Student: The target is a Fic/DOC family protein from Corynebacterium.

Target sequence: MDSNEQQRWERYLYPGTSVLRNKFGITHFPTLHNVEKSVVFSHTAFLTARYDGQSEVTLREEISRIHAELFAVLYEHAGQFRDVDMTKEMPHAPGEYSVFLSYTLIPESLDQIDAAVRAYQWDSASFDEKTQMLAKVHAMLDYVHPFREGNGRSTRIIMENLAKANGIVLDWSAVPPYLVILSSAEIFRQTKARSIRPLEVLYQRIASPRP

Starting minibinder: MSKKSKKKKTKKEDKINVERYKRFFQALLKLQKKQKNPEMVKMIEDIIKMADEEDLDEDELQELAKKVAKKMEKLDQ

Folding the sequences together gives this model.
Amino acid sequence: MDSNEQQRWERYLYPGTSVLRNKFGITHFPTLHNVEKSVVFSHTAFLTARYDGQSEVTLREEISRIHAELFAVLYEHAGQFRDVDMTKEMPHAPGEYSVFLSYTLIPESLDQIDAAVRAYQWDSASFDEKTQMLAKVHAMLDYVHPFREGNGRSTRIIMENLAKANGIVLDWSAVPPYLVILSSAEIFRQTKARSIRPLEVLYQRIASPRP
Amino acid sequence: MSKKSKKKKTKKEDKINVERYKRFFQALLKLQKKQKNPEMVKMIEDIIKMADEEDLDEDELQELAKKVAKKMEKLDQ
């Protein structure tokens, strides 16, 4: 929307391109996409998430560590919170934009989410109540949008471990990928009432009690 | 090693990044085998062998990754 806003986030790109600056010097977008997939796949397999909302490991520290583990080989900015504001045009509403949290508020907001998770009475909550709380946490993380790229993957790894710590398994293959995208897009709306209901429904489909 | 990480290349950081590169090359090898790119497979297999036998550091592995990426760009175009 604002040209200055767009110029600020474009600093992550090679000049005159839509390609993220990267450690390998790739300037061809399809090649970067395939390399990124390999990088993420290889490091997800060896990643052990640690955030459970109980230990000394904070959400702020862990989500940064996860992003670094996934992307450090490829991006200099891996593990670093974005330092630009970001917007995204809504897929089916031309001229309507999603506005992510101001980058200056990212650390404080992650700490507030962490505090909310730690204050929640998980042990006395039902499966449905836990599932609803997980959807709320996911929605708050989607709005914070702490990184320039890789937010969805980082958020899902956080949510998988938090759910597991509270007796819930998340199976992302239980829904088609486009439904995850659409559910998150409803959180990003600039409407008067942002809705987490699609994400709540998504969680009902993917969540099951741990055996 | 407890100082701020303004100076790059702590021994711990280099060791971590070497592991990341080795994992990346293994994953990329799988992809190139699936896509049936024998020249790329040969190149990556040689890199993996060299990394294991010669104890390559982060800078050396990064330079090899750049060469692999450049080759992939040529093949993708």

All structures and binding outcomes here come from a prediction model, not from measurement.

What does E73P do to the binder?

Tutor: It is predicted to weaken binding. E73, in helix 3, lies against target I26, H28 and T31 and hydrogen-bonds to the backbone of T27 and H28. With proline, the model cannot place the binder reliably. Proline's side chain cannot make those bonds and may distort the helix. The starting sequence remains the working design.

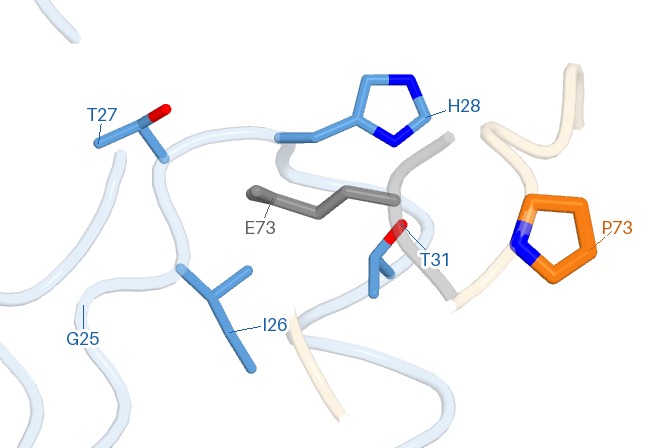
E73P overlaid on the earlier pose near target T27 and H28, with the old side chain gray, the new one orange and target residues blue. Only one of the repeated predictions is pictured each time, with dashes for its possible hydrogen bonds; some don't hold up in repeat predictions, and the text doesn't count them.

Student: What about F24L in the binder's helix 1?

Tutor: Computed binding goes up, and this mutant becomes the working design. The phenylalanine touches the target's own F24, plus V35, S38 and V39. Leucine keeps all but V35, so perhaps a smaller hydrophobic side chain fits more comfortably.

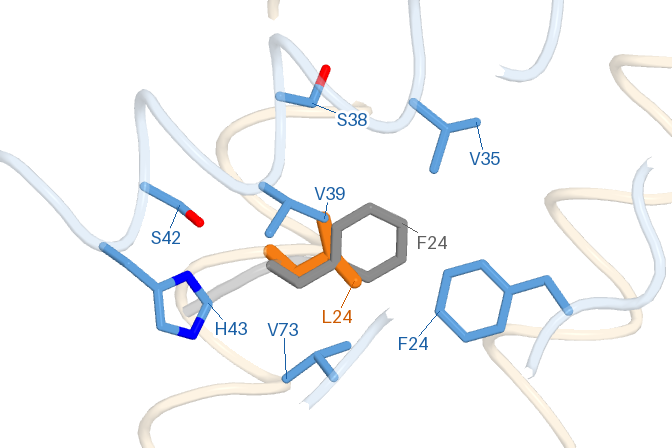
F24L with target F24, V35, S38 and V39.

Student: And A69R?

Tutor: It is far inferior by the score, so we drop it. A69, in helix 3, rests against target F24 and I26. Arginine leaves the pose uncertain, probably because a long, charged side chain suits that hydrophobic patch poorly.

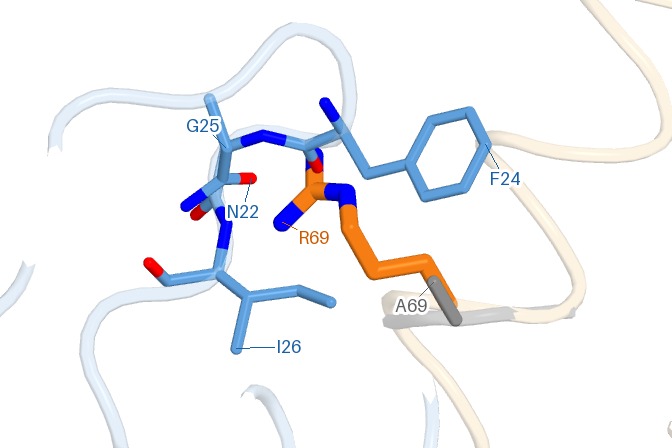
A69R overlaid on the earlier pose near target F24 and I26.

Student: How does D76P fare?

Tutor: It is predicted to bind worse and is not kept. Proline loses the hydrogen bond from D76, late in helix 3, to target T31. Binder E73 also loses bonds to T27 and H28, and new contacts with target H43 and K23 apparently fail to compensate.

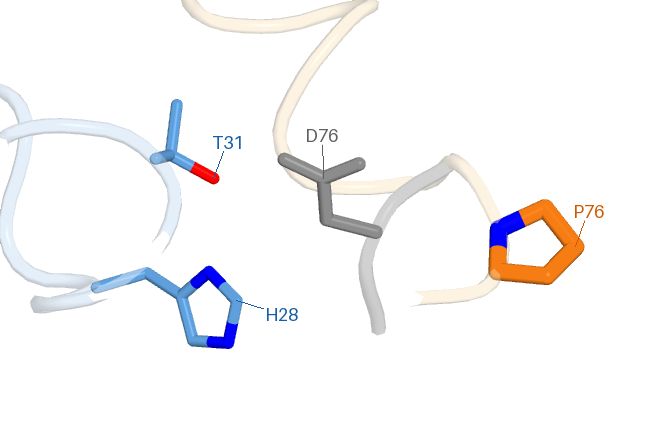
D76P beside target H28 and T31.

Student: What happens with K66A?

Tutor: Computed binding goes down, so K66 stays. Both lysine and alanine touch target F24 from helix 3, and the contacts do not explain the difference.

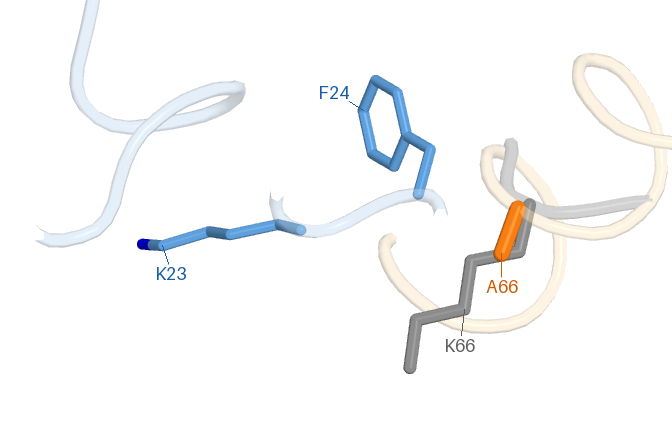
K66A beside target K23 and F24.

Student: What does A69L give?

Tutor: It is predicted to strengthen binding and joins the working design. Leucine holds on to target F24 and I26 and also reaches V35, plausibly filling hydrophobic space that alanine leaves empty. Helix 1 adjusts too: binder L24 trades target S38 and V39 for V73, and binder A27 gains a backbone hydrogen bond to S38.

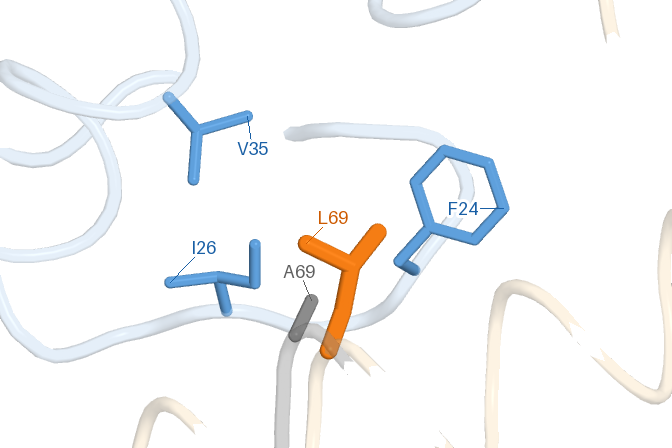
A69L with target F24, I26 and V35.

Student: How about R20F?

Tutor: It is predicted to bind far worse, and R20 stays. This helix 1 arginine forms a salt bridge with target E69 and touches A72. Phenylalanine cannot pair with the negative charge, which may be why no dependable pose emerges.

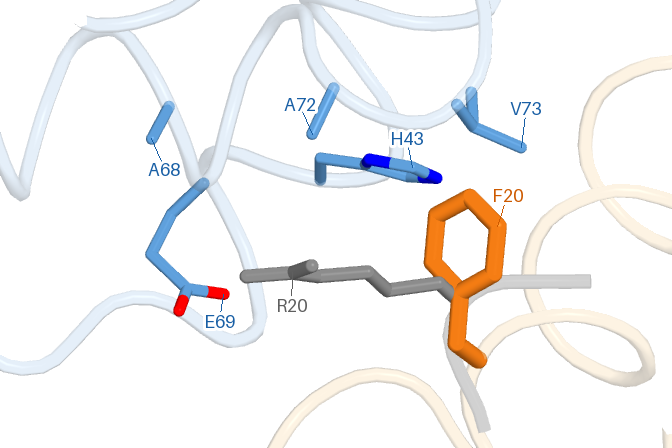
R20F overlaid on the earlier pose near target E69 and A72.

Student: And A65S?

Tutor: Computed binding falls sharply, so we discard it. A65, in helix 3, sits against target F24, whereas serine makes no consistent contact. Binder K70 also loses its hydrogen bond to the backbone of target G25. A polar hydroxyl may be unwelcome beside the aromatic ring.

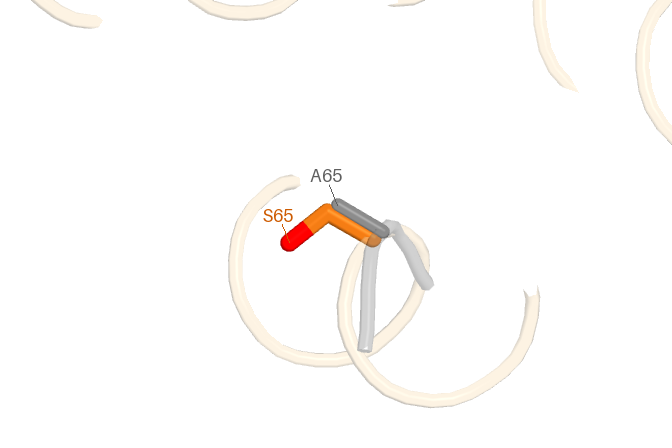
A65S, with the old binder overlaid on the new pose and no target residue near enough to draw.

Student: What comes of A65L+L69I+E73H?

Tutor: This mutant is far inferior by the score and is set aside. L65 still touches target F24, but I69 no longer reaches V35. H73 keeps the backbone bonds to target T27 and H28. The binder shifts, with helix 1 gaining contact with target F46 and losing it with F24. No single change can be blamed.

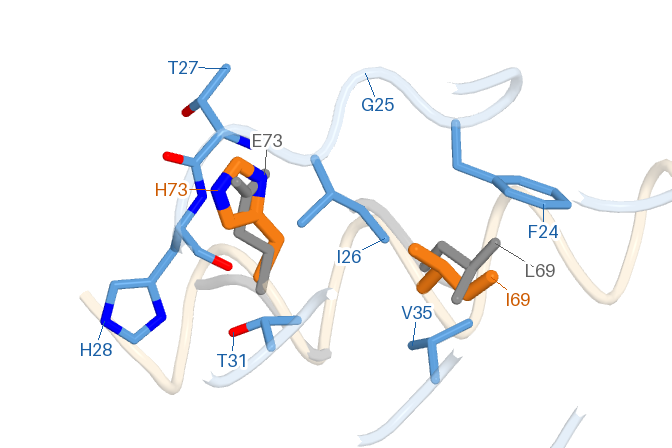
E73H and L69I with target F24, I26, T27, H28 and V35.

Student: What does L24R do?

Tutor: It is predicted to weaken binding greatly, so L24 stays. Leucine nestles against target F24 and V73, while arginine gives no trustworthy pose. Burying a charge among those hydrophobic residues is probably costly.

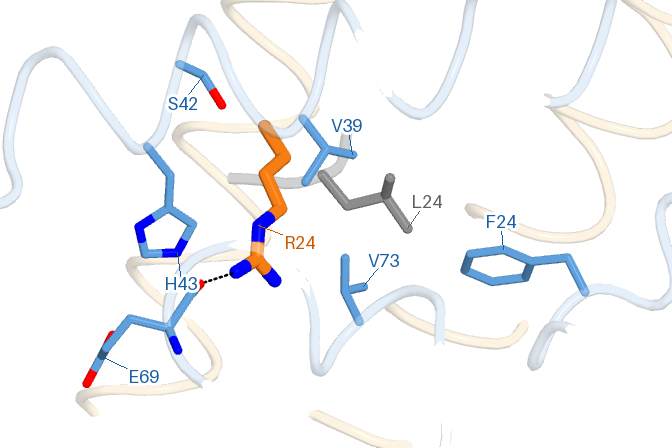
L24R with target F24 and V73.

Student: And A65E?

Tutor: Computed binding drops steeply, and we keep alanine. Its contact with target F24 gives way to an uncertain pose. As with serine, a polar group seems a poor match for the ring, and glutamate adds bulk as well.

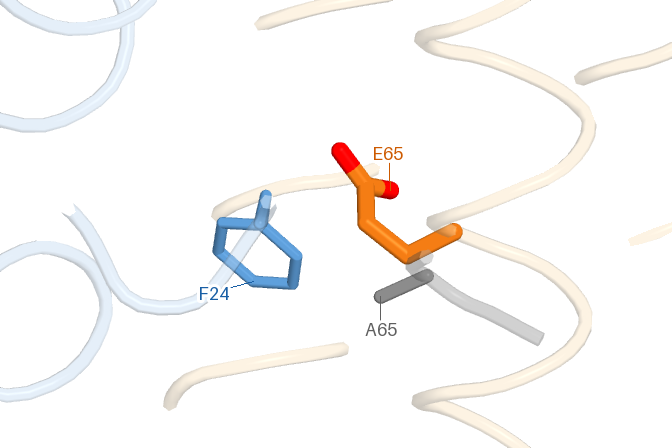
A65E beside target F24.

Student: How does E73S turn out?

Tutor: It is inferior by the score, so E73 remains. Serine only grazes target I26, H28 and T31, and is probably too short for glutamate's backbone bonds to T27 and H28. Binder K70's bond to target G25 disappears too.

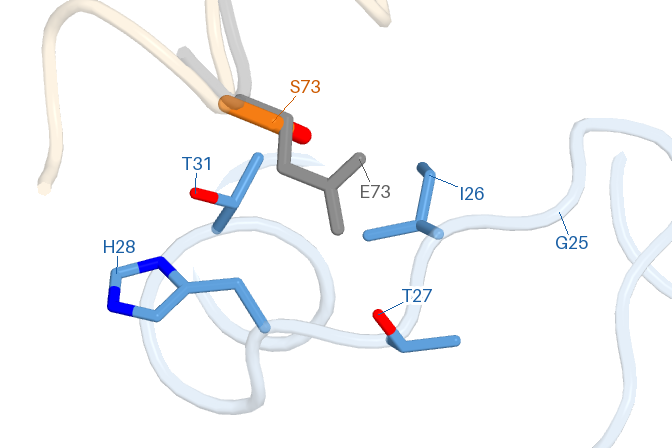
E73S with target G25, I26, T27, H28 and T31.

Student: What about A65S+L69W+D76L?

Tutor: It is predicted to bind much worse and is dropped. The original residues touch target F24, I26 and V35 and hydrogen-bond to T31, but the mutant cannot be placed with confidence. Tryptophan may crowd the patch, and leucine cannot make the T31 bond. Still, A65S alone causes a large predicted loss, so their share is unknown.

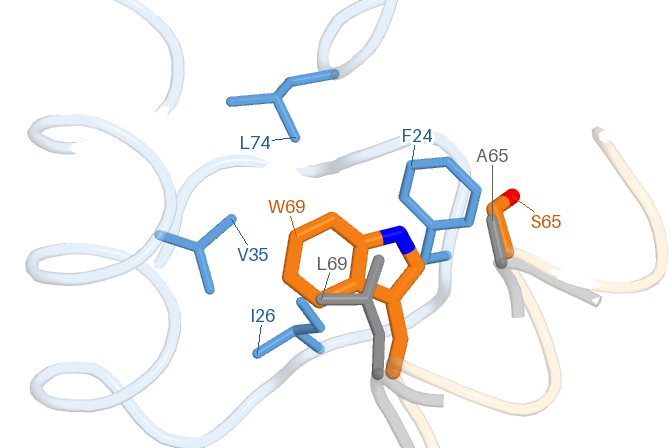
L69W and A65S overlaid on the earlier pose near target F24, I26 and V35.

Student: And L24K+K30L+E73Y?

Tutor: Computed binding goes far down, leaving the working design as it is. The pose is unreliable. Lysine brings charge to the site facing target F24 and V73, and tyrosine replaces the glutamate bonded to T27 and H28. Binder K30 only brushes target F41 beforehand. The effects cannot be separated.

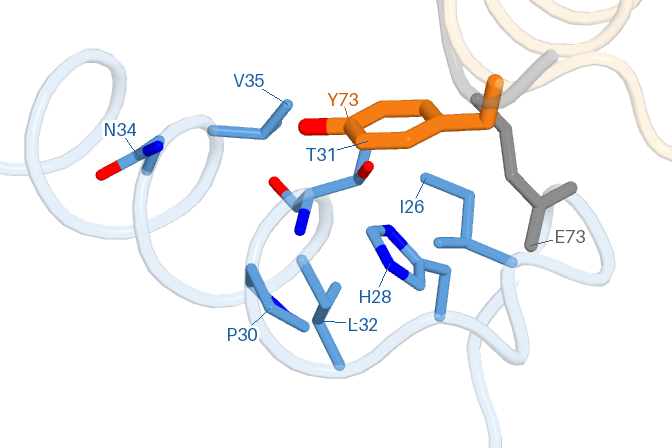
E73Y overlaid on the earlier pose near target I26, H28 and T31.

Student: What does Q35K+M40L+Q62H do?

Tutor: It is superior by the score, and all three changes enter the working design. In helix 3, Q62 scarcely reaches target F24, while H62 lies against both K23 and F24. Binder residue 35, in helix 1, only skims target N34 either way, and residue 40, in helix 2, has no lasting contact. Binder A27 loses its bond to target S38. Histidine is a plausible contributor, though this mutant does not isolate it.

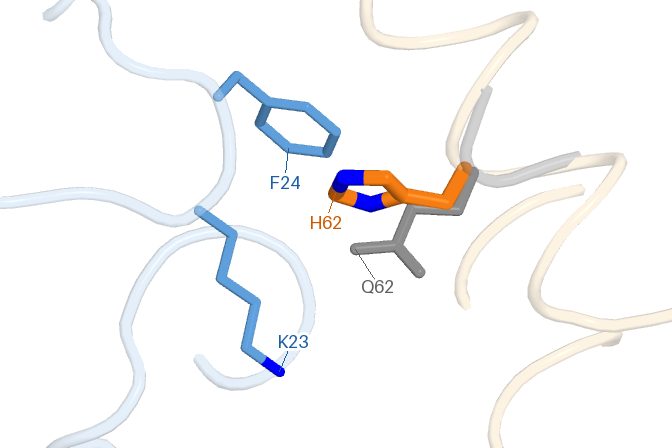
Q62H with target K23 and F24.

Student: What happens with H62V?

Tutor: It is predicted to weaken binding, so H62 stays. Valine loses target K23 and hardly meets F24, although binder K66 gains contact with that ring. This suggests that histidine's greater reach or flat ring is useful.

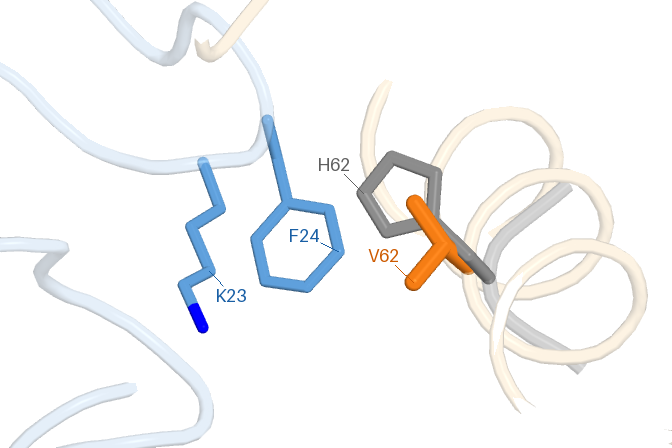
H62V with target K23 and F24.

Student: How does A27M+K70F+E73I fare?

Tutor: It is predicted to bind far worse and is not adopted. The binder shifts. In helix 1, A27 touches target S38 and V39, whereas M27 meets F41, S42 and F46. F70 touches target I26 and I73 touches T31 and V35, but the backbone bonds to G25, T27 and H28 are gone. The new hydrophobic contacts seem a poor exchange, though the changes act together.

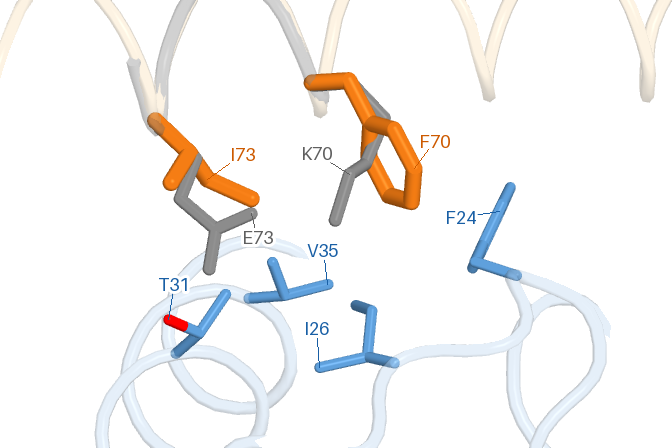
E73I and K70F near target F24, I26, T31 and V35, with the old binder overlaid on the new pose.

Student: And E73D?

Tutor: Computed binding goes down a long way, so we retain glutamate. Aspartate hydrogen-bonds to target T31 instead of the T27 and H28 backbone, and binder K70 loses its bond to G25. The charge is the same but the side chain is one carbon shorter, so reach appears to matter.

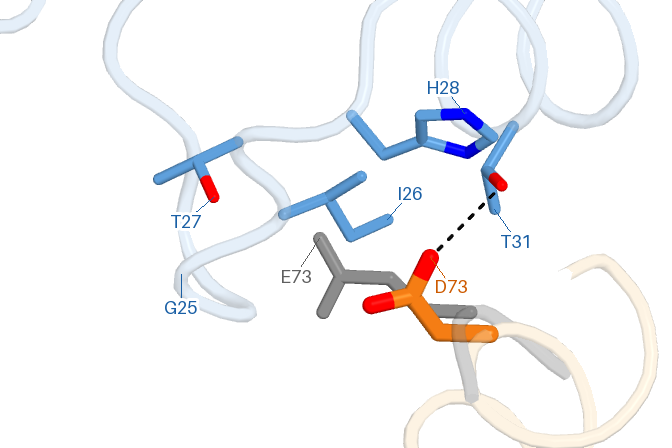
E73D with target G25, T27, H28 and T31.

Student: Which design is best overall?

Tutor: The one carrying F24L+Q35K+M40L+Q62H+A69L. It is predicted to bind far better than the start, with a confidently modelled interface.

Final sequence: MSKKSKKKKTKKEDKINVERYKRLFQALLKLQKKKKNPELVKMIEDIIKMADEEDLDEDELHELAKKVLKKMEKLDQ

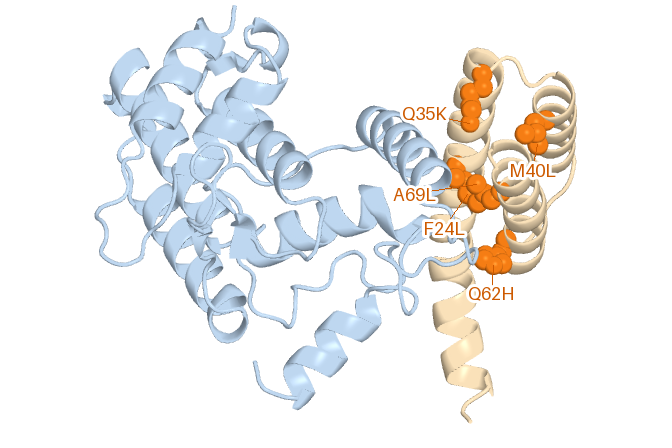
The final complex, with the target pale blue, the binder pale orange and side chains that differ from the start as orange spheres.

Student: What does this target want from a binder?

Tutor: The predictions favor hydrophobic cover around target F24, I26, V35 and V73. The binder supplies it with leucines at 24 and 69, alanine at 65, and Y21. Histidine is preferred to valine at 62, beside target K23 and F24, and lysine to alanine at 66.

Around that patch they favor well-placed polar partners: binder R20 for target E69, K70 for the G25 backbone, full-length E73 for the T27 and H28 backbone, and D76 for T31.

They disfavor charge at binder positions 24 and 69, polar side chains at 65, loss of the arginine at 20, shorter side chains at 73, and proline at 73 or 76.